# A helical minibinder against Endonuclease VII

The starting design is a 94-residue minibinder that rests two helices against Endonuclease VII from an unclassified Kyanoviridae virus. All structures and outcomes here are computed, not measured, and real binding may differ.

Target, possibly one domain of the protein: MRVCNKCGETKEFKSFSPKGKRVDGSRKYSSHCKPCQAKVKKERYSPERKREKDLKSKYGITLNEYDDMLTRQNYKCAICGTDDTTFSNGKRFHVDHCHTTGKVRGLLCGKCNVALGHIGDNIDTLSRMINYLNDNHTDPLQTSGNY

Starting binder: QLSYDILQEQIKNFVRFIRRRVKENKDPEDAVYEVKRLQRRAFRRFKIEMSRELAKILKAKNKDKYEELKEAFKKIMEQFKDVGEEILEEIKEQ

Computed backbone of the complex, before any changes:
């Protein structure tokens, strides 16, 4: 049995992390129990640290790199230029990356992120969509012979 | 390159962005944290860009334009600081 220096509770040695051996051969244990170690770890996390960890694991970028892109894009979507992030759930611009290279390309609003995802980065498909719109565009104000 | 008009536009876009984020963030403490973090970073970036522009004018030996632009940049950064304080006060009033 060992007393945790953080919570003051007496717990079995299995609730403590091993830390090697003393000169007499007896096992050393951490001063905090495993639940208190987890609590201290959680208390050290700030929203900034959590967000940077998520960005790093998903996209390989830091929070500073995200904020740099945001500033360079003038706080707007890299495609349509909207400053509105509310399409999905009002969070933040989505990090976009090339599916082939994994390289981060920029920050997109929800609508542009979803639209680009549906196209699957297929340039030929996008070019065909441009041609379709150009060939079939009708100006609502110049429509003649409505019958 | 950076001009006074471009910097003013960037500040206007920052303010629109931050006010939207504050409106949609239902945790006032998290909103204060986000405003302070983003404003601090923007302030530092704008200062660096302004210093670079002033250095270009000084290299061109245009002392009158240097002093004019330096004063204009000082005023715009005071506006930026004031807007940040205004936004933080608005969060506290909610």
């Amino acid at each position: 049995m060992r007393v945790c220096n953080k919570c003051g509770e007496t717990k079995e040695f299995k609730s403590f992390s091993p830390k090697g051996k003393r000169v007499d051969g007896s096992r050393k244990y951490s001063s905090h129990c495993k639940p208190c170690q987890a609590k201290v770890k959680k208390e050290r996390y700030s929203p900034e640290r959590k967000r940077e960890k998520d960005l790093k694991s998903k996209y390989g970028i830091t929070l500073n790199e995200y904020d740099d892109m945001l500033t360079r894009q003038n706080y707007k979507c890299a495609i349509c230029g909207t400053d509105d992030t509310t399409f999905s759930n009002g969070k933040r611009f989505h990090v976009d990356h090339c599916h082939t290279t994994g390289k981060v390309r920029g920050l997109l609003c929800g609508k542009c992120n979803v639209a680009l995802g549906h196209i699957g980065d297929n340039i030929d498909t996008l070019s065909r969509m441009i041609n379709y719109l150009n060939d079939n565009h009708t100006d609502p104000l110049q429509t003649s012979g409505n019958y | 390159q950076l001009s006074y008009d471009i910097l003013q536009e960037q500040i206007k876009n920052f303010v629109r962005f931050i006010r939207r984020r504050v409106k949609e963030n239902k945790d006032p403490e998290d909103a204060v944290y986000e405003v302070k973090r983003l404003q601090r970073r923007a302030f530092r970036r704008f200062k660096i860009e302004m210093s670079r522009e002033l250095a270009k004018i000084l290299k061109a030996k245009n002392k009158d334009k240097y002093e004019e632009l330096k004063e204009a940049f000082k005023k715009i950064m005071e506006q930026f600081k004031d807007v940040g304080e205004e936004i933080l006060e608005e969060i506290k009033e909610q």

On binder helix 1, Phe14 and Phe17 lie against target Tyr75, while Arg16 and Arg20 pair with target Asp83. On helix 2, Arg37 bridges target Glu48 and Asp67, and Arg41 pairs with target Asp68. Each variant makes swaps in the incumbent, the best binder design so far.

## The two contact helices

Q: What happens with tryptophan in place of Tyr33, proline in place of Leu38 and aspartate in place of Arg45?

A: The variant comes out behind in the prediction. The original residues touch target Glu48, Asp67 and Thr71, respectively, but the variant has no reliable placement. Proline may disrupt helix 2, though no swap is isolated.

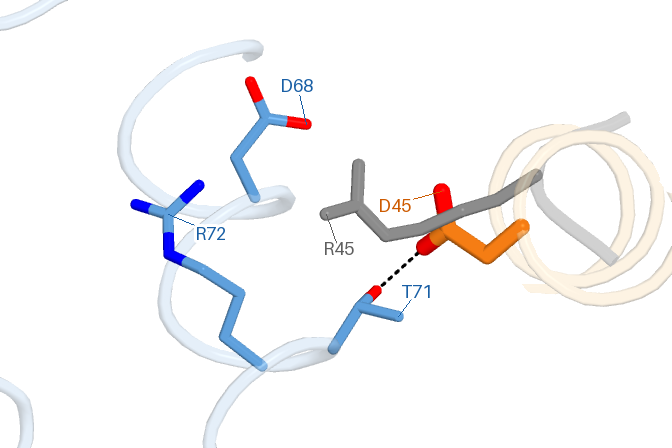
Aspartate (orange) in place of Arg45 (gray), with target Asp68, Thr71 and Arg72 (blue). Throughout, dashed lines are the polar contacts of just the one model drawn; the text goes by what most predictions agree on, which may be fewer bonds.

Q: What about glutamine in place of Glu24?

A: This is expected to be a stronger binder and becomes the incumbent. Glutamate only grazes target Gly90, whereas neutral glutamine settles against target Lys91, perhaps fitting that loop better.

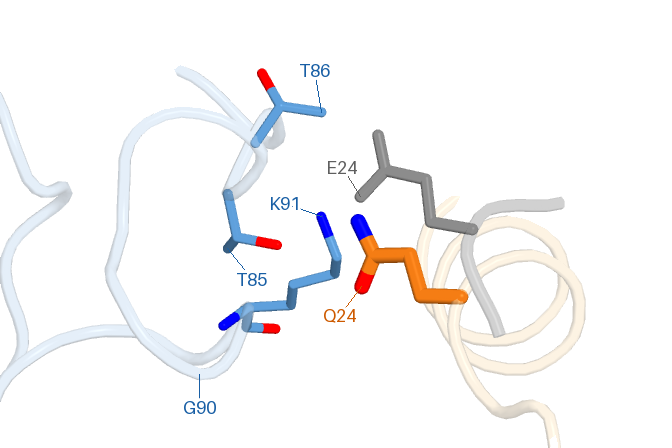
Glutamine in place of Glu24, with target Gly90 and Lys91.

Q: And glutamate in place of Arg41?

A: The prediction is about level, so the incumbent stays. A hydrogen bond to target Asn64 disappears, and the salt bridge to target Asp68 gives way to neighbouring negative charges. The contacts don't explain this tolerance.

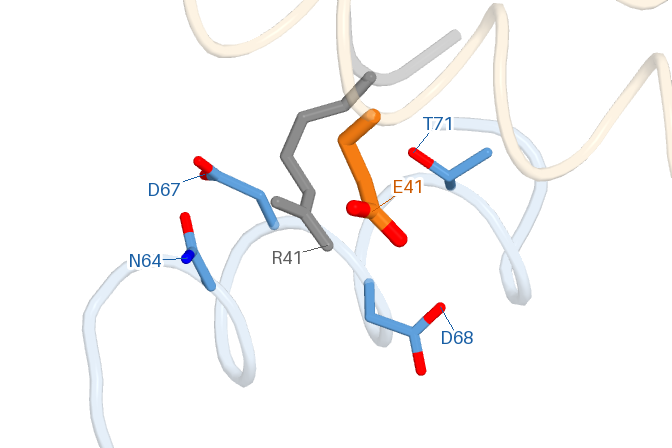
Glutamate in place of Arg41, with target Asn64, Asp67 and Asp68.

Q: How about lysine in place of Gln10, leucine in place of Glu29 and lysine in place of Arg37?

A: A much weaker binder is expected, with no dependable pose. Of the three, only Arg37 has substantial contacts, with target Leu63 and Asp67, making its loss a plausible but unproven cause.

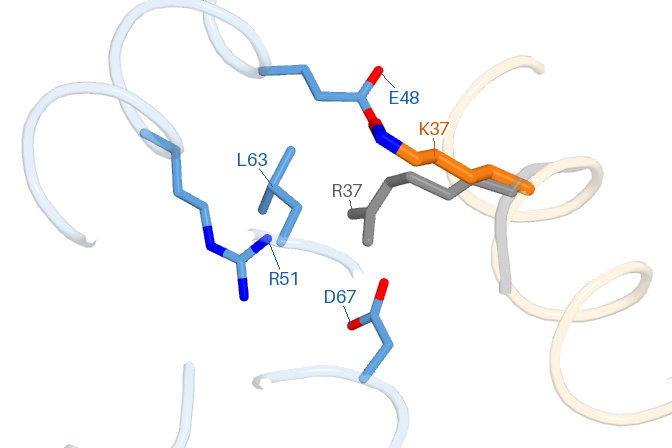
Lysine in place of Arg37, with target Leu63 and Asp67.

Q: What comes of glutamine in place of Asn13, methionine in place of Arg16 and lysine in place of Gln24?

A: The variant falls far behind in the prediction, and its position is uncertain. Methionine cannot keep Arg16's salt bridge to target Asp83, and lysine might repel target Lys91, but the effects cannot be separated.

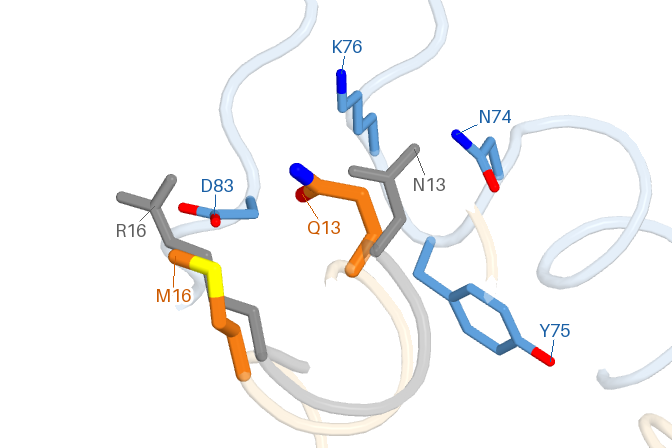
Glutamine and methionine in place of Asn13 and Arg16, with target Asn74 and Asp83.

## Around target Glu48, Asp67 and Arg92

Q: What does lysine in place of Tyr33 do?

A: It comes out ahead in the prediction and is kept. Tyrosine lies against target Glu48 and hydrogen-bonds to it, while lysine hardly reaches it. Charge attraction may help, but the contacts alone don't explain the gain.

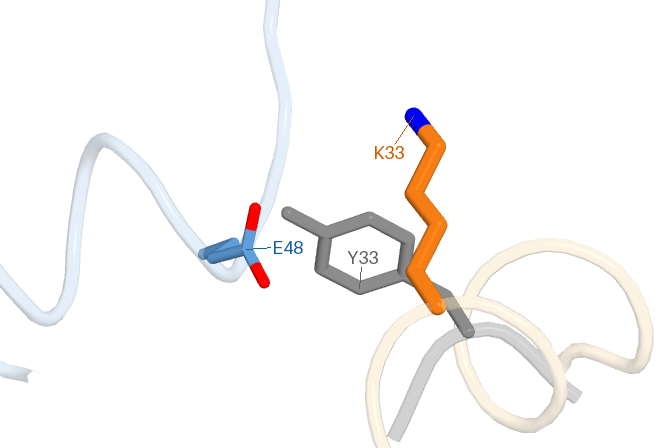
Lysine in place of Tyr33, with target Glu48.

Q: What about asparagine in place of Arg37?

A: This is expected to be a far weaker binder, and it cannot be placed with confidence. Arginine leans on target Leu63 and forms salt bridges with target Glu48 and Asp67. Short, neutral asparagine probably lacks the necessary reach and charge.

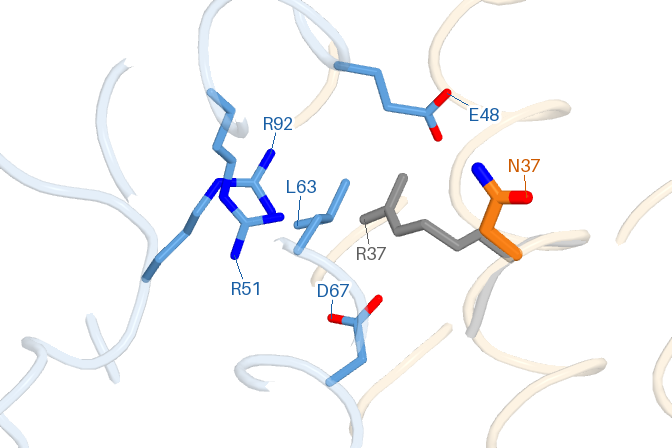
Asparagine in place of Arg37, overlaid on the earlier pose, with target Glu48 and Asp67.

Q: And tryptophan in place of Arg37?

A: It also lands far behind in the prediction, without a trustworthy pose. Aromatic bulk apparently cannot substitute for arginine's salt bridges.

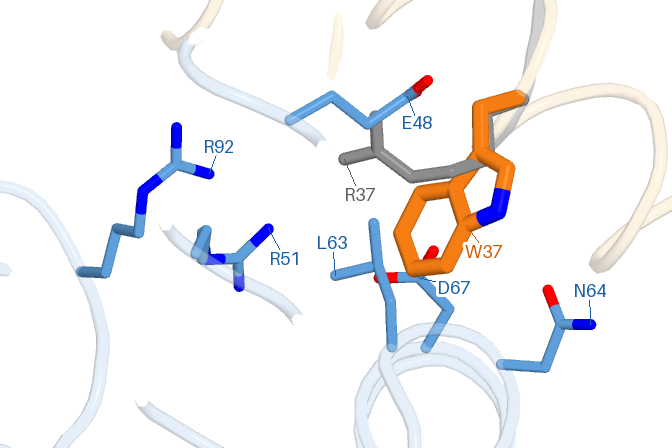
Tryptophan in place of Arg37, overlaid on the earlier pose, with target Leu63 and Asp67.

Q: How does aspartate in place of Glu34 fare?

A: The variant is expected to be a much weaker binder. The shorter acid keeps the salt bridge to target Arg92 and adds one to target Arg51, so the contacts leave the drop unexplained.

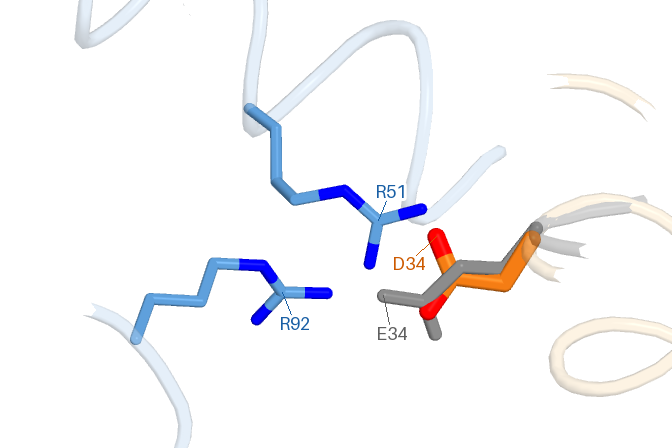
Aspartate in place of Glu34, with target Arg51 and Arg92.

Q: What happens with glycine in place of Arg41?

A: The prediction hardly moves, and the incumbent stands. Glycine gives up contacts with target Asn64, Asp67 and Asp68. Binder Arg45 picks up a salt bridge to that last residue, which may compensate, or position 41 may simply be tolerant.

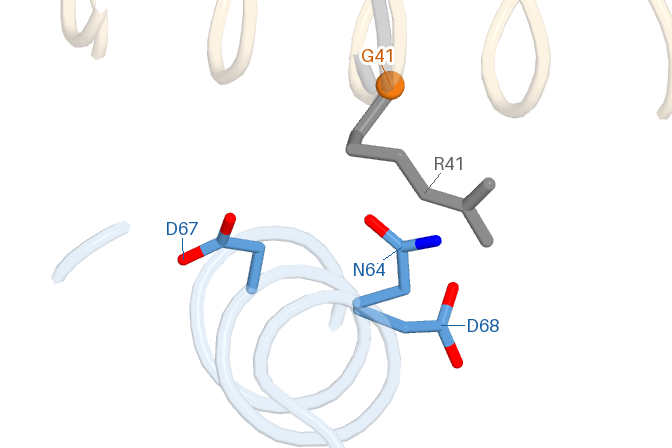
Glycine in place of Arg41, with target Asn64, Asp67 and Asp68.

## The target's helices and the Tyr75 loop

Q: What about methionine in place of Phe14, valine in place of Phe17 and tyrosine in place of Arg21?

A: This variant comes out far behind in the prediction, with no convincing placement. In the incumbent, Phe14 touches target Tyr75, Phe17 nestles against target Leu70, Tyr75 and Phe93, and Arg21 meets target Arg92. Valine may underfill the hydrophobic patch, though any of the swaps could contribute.

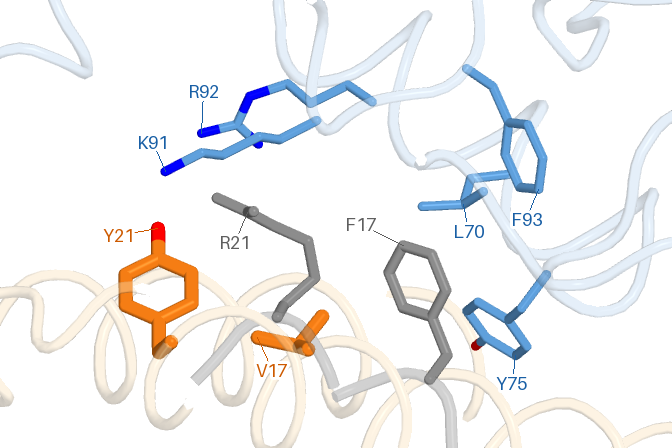
Valine and tyrosine in place of Phe17 and Arg21, overlaid on the earlier pose, with target Leu70, Tyr75 and Arg92.

Q: How does isoleucine in place of Arg45 fare?

A: A stronger binder is expected, and it becomes the incumbent. Isoleucine still touches target Thr71 and Arg72 and adds target Asp68, while binder Phe46 now meets target Thr71. Removing a positive charge beside target Arg72 probably relieves repulsion.

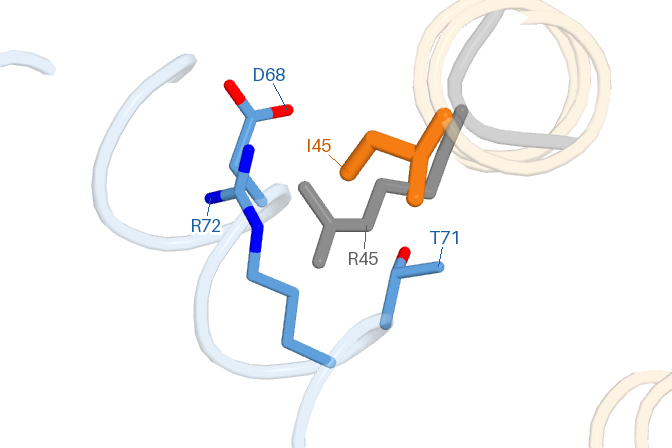
Isoleucine in place of Arg45, with target Asp68, Thr71 and Arg72.

Q: And valine in place of Asp30?

A: The prediction is roughly a tie, so aspartate stays. Either side chain rests on target Pro47, although binder Gln24 and Arg37 lose some packing in the variant.

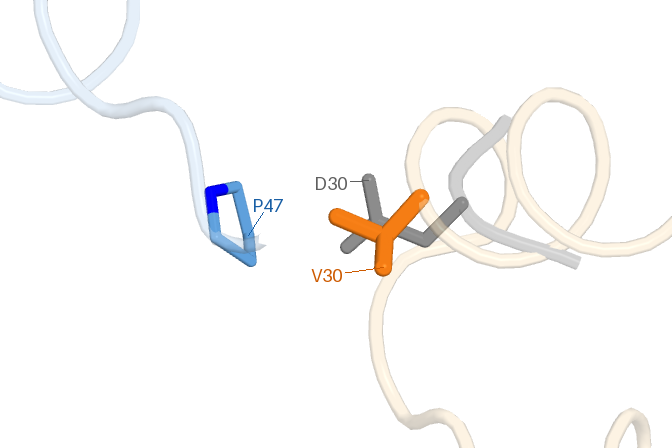
Valine in place of Asp30, with target Pro47.

Q: What comes of isoleucine in place of Ala31, lysine in place of Arg41 and glutamate in place of Ile48?

A: The variant comes out ahead in the prediction, and all three swaps carry forward. Position 31 makes no lasting contact either way. Lys41 retains the salt bridge to target Asp68 and adds hydrogen bonding to target Asn64. Position 48, previously out of steady contact, now pairs with target Arg72. These polar contacts may help, but no single swap can take the credit.

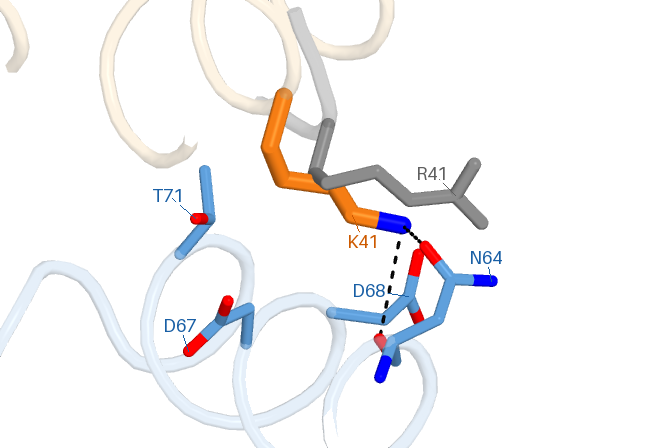
Lysine in place of Arg41, with target Asn64, Asp67 and Asp68.

Q: What does methionine in place of Phe14 do alone?

A: Predicted binding is about the same, and the incumbent keeps phenylalanine. Both hydrophobic side chains lie against target Tyr75, suggesting that the earlier triple variant suffers mainly from its swaps at 17, 21 or both.

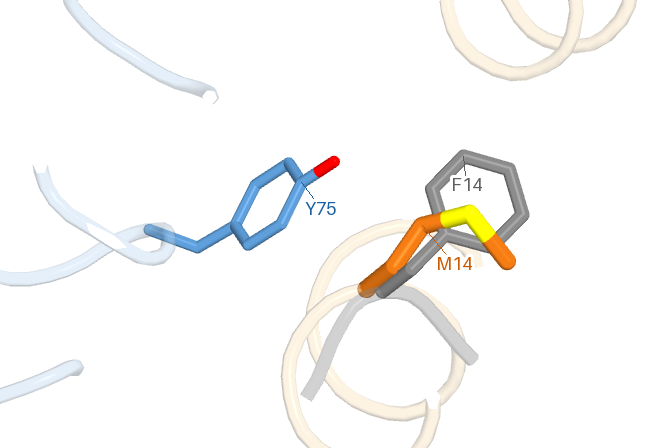
Methionine in place of Phe14, with target Tyr75.

## The whole interface

The best design carries Gln24, Ile31, Lys33, Lys41, Ile45 and Glu48. Its interface is confidently modelled, and it is expected to be a far stronger binder than the start.

Final binder: QLSYDILQEQIKNFVRFIRRRVKQNKDPEDIVKEVKRLQRKAFRIFKEEMSRELAKILKAKNKDKYEELKEAFKKIMEQFKDVGEEILEEIKEQ

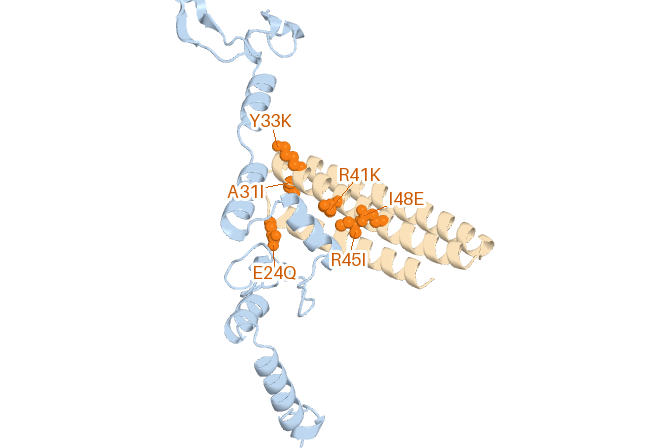
The final complex, with the target pale blue, the binder pale orange and changed side chains as orange spheres.

On binder helix 1, the predictions favor phenylalanine or methionine at 14 against target Tyr75, and glutamine over glutamate at 24. Phe17 on the hydrophobic patch and Arg16 and Arg20 beside target Asp83 look worth keeping, though none is tested alone.

On helix 2, they favor arginine at 37 between target Glu48 and Asp67, glutamate at 34, lysine at 33 and hydrophobic isoleucine at 45. An acid at 48 may suit target Arg72, while 30 and 41 tolerate change. They argue against replacing Arg37, shortening Glu34 and, less certainly, putting proline inside the helix.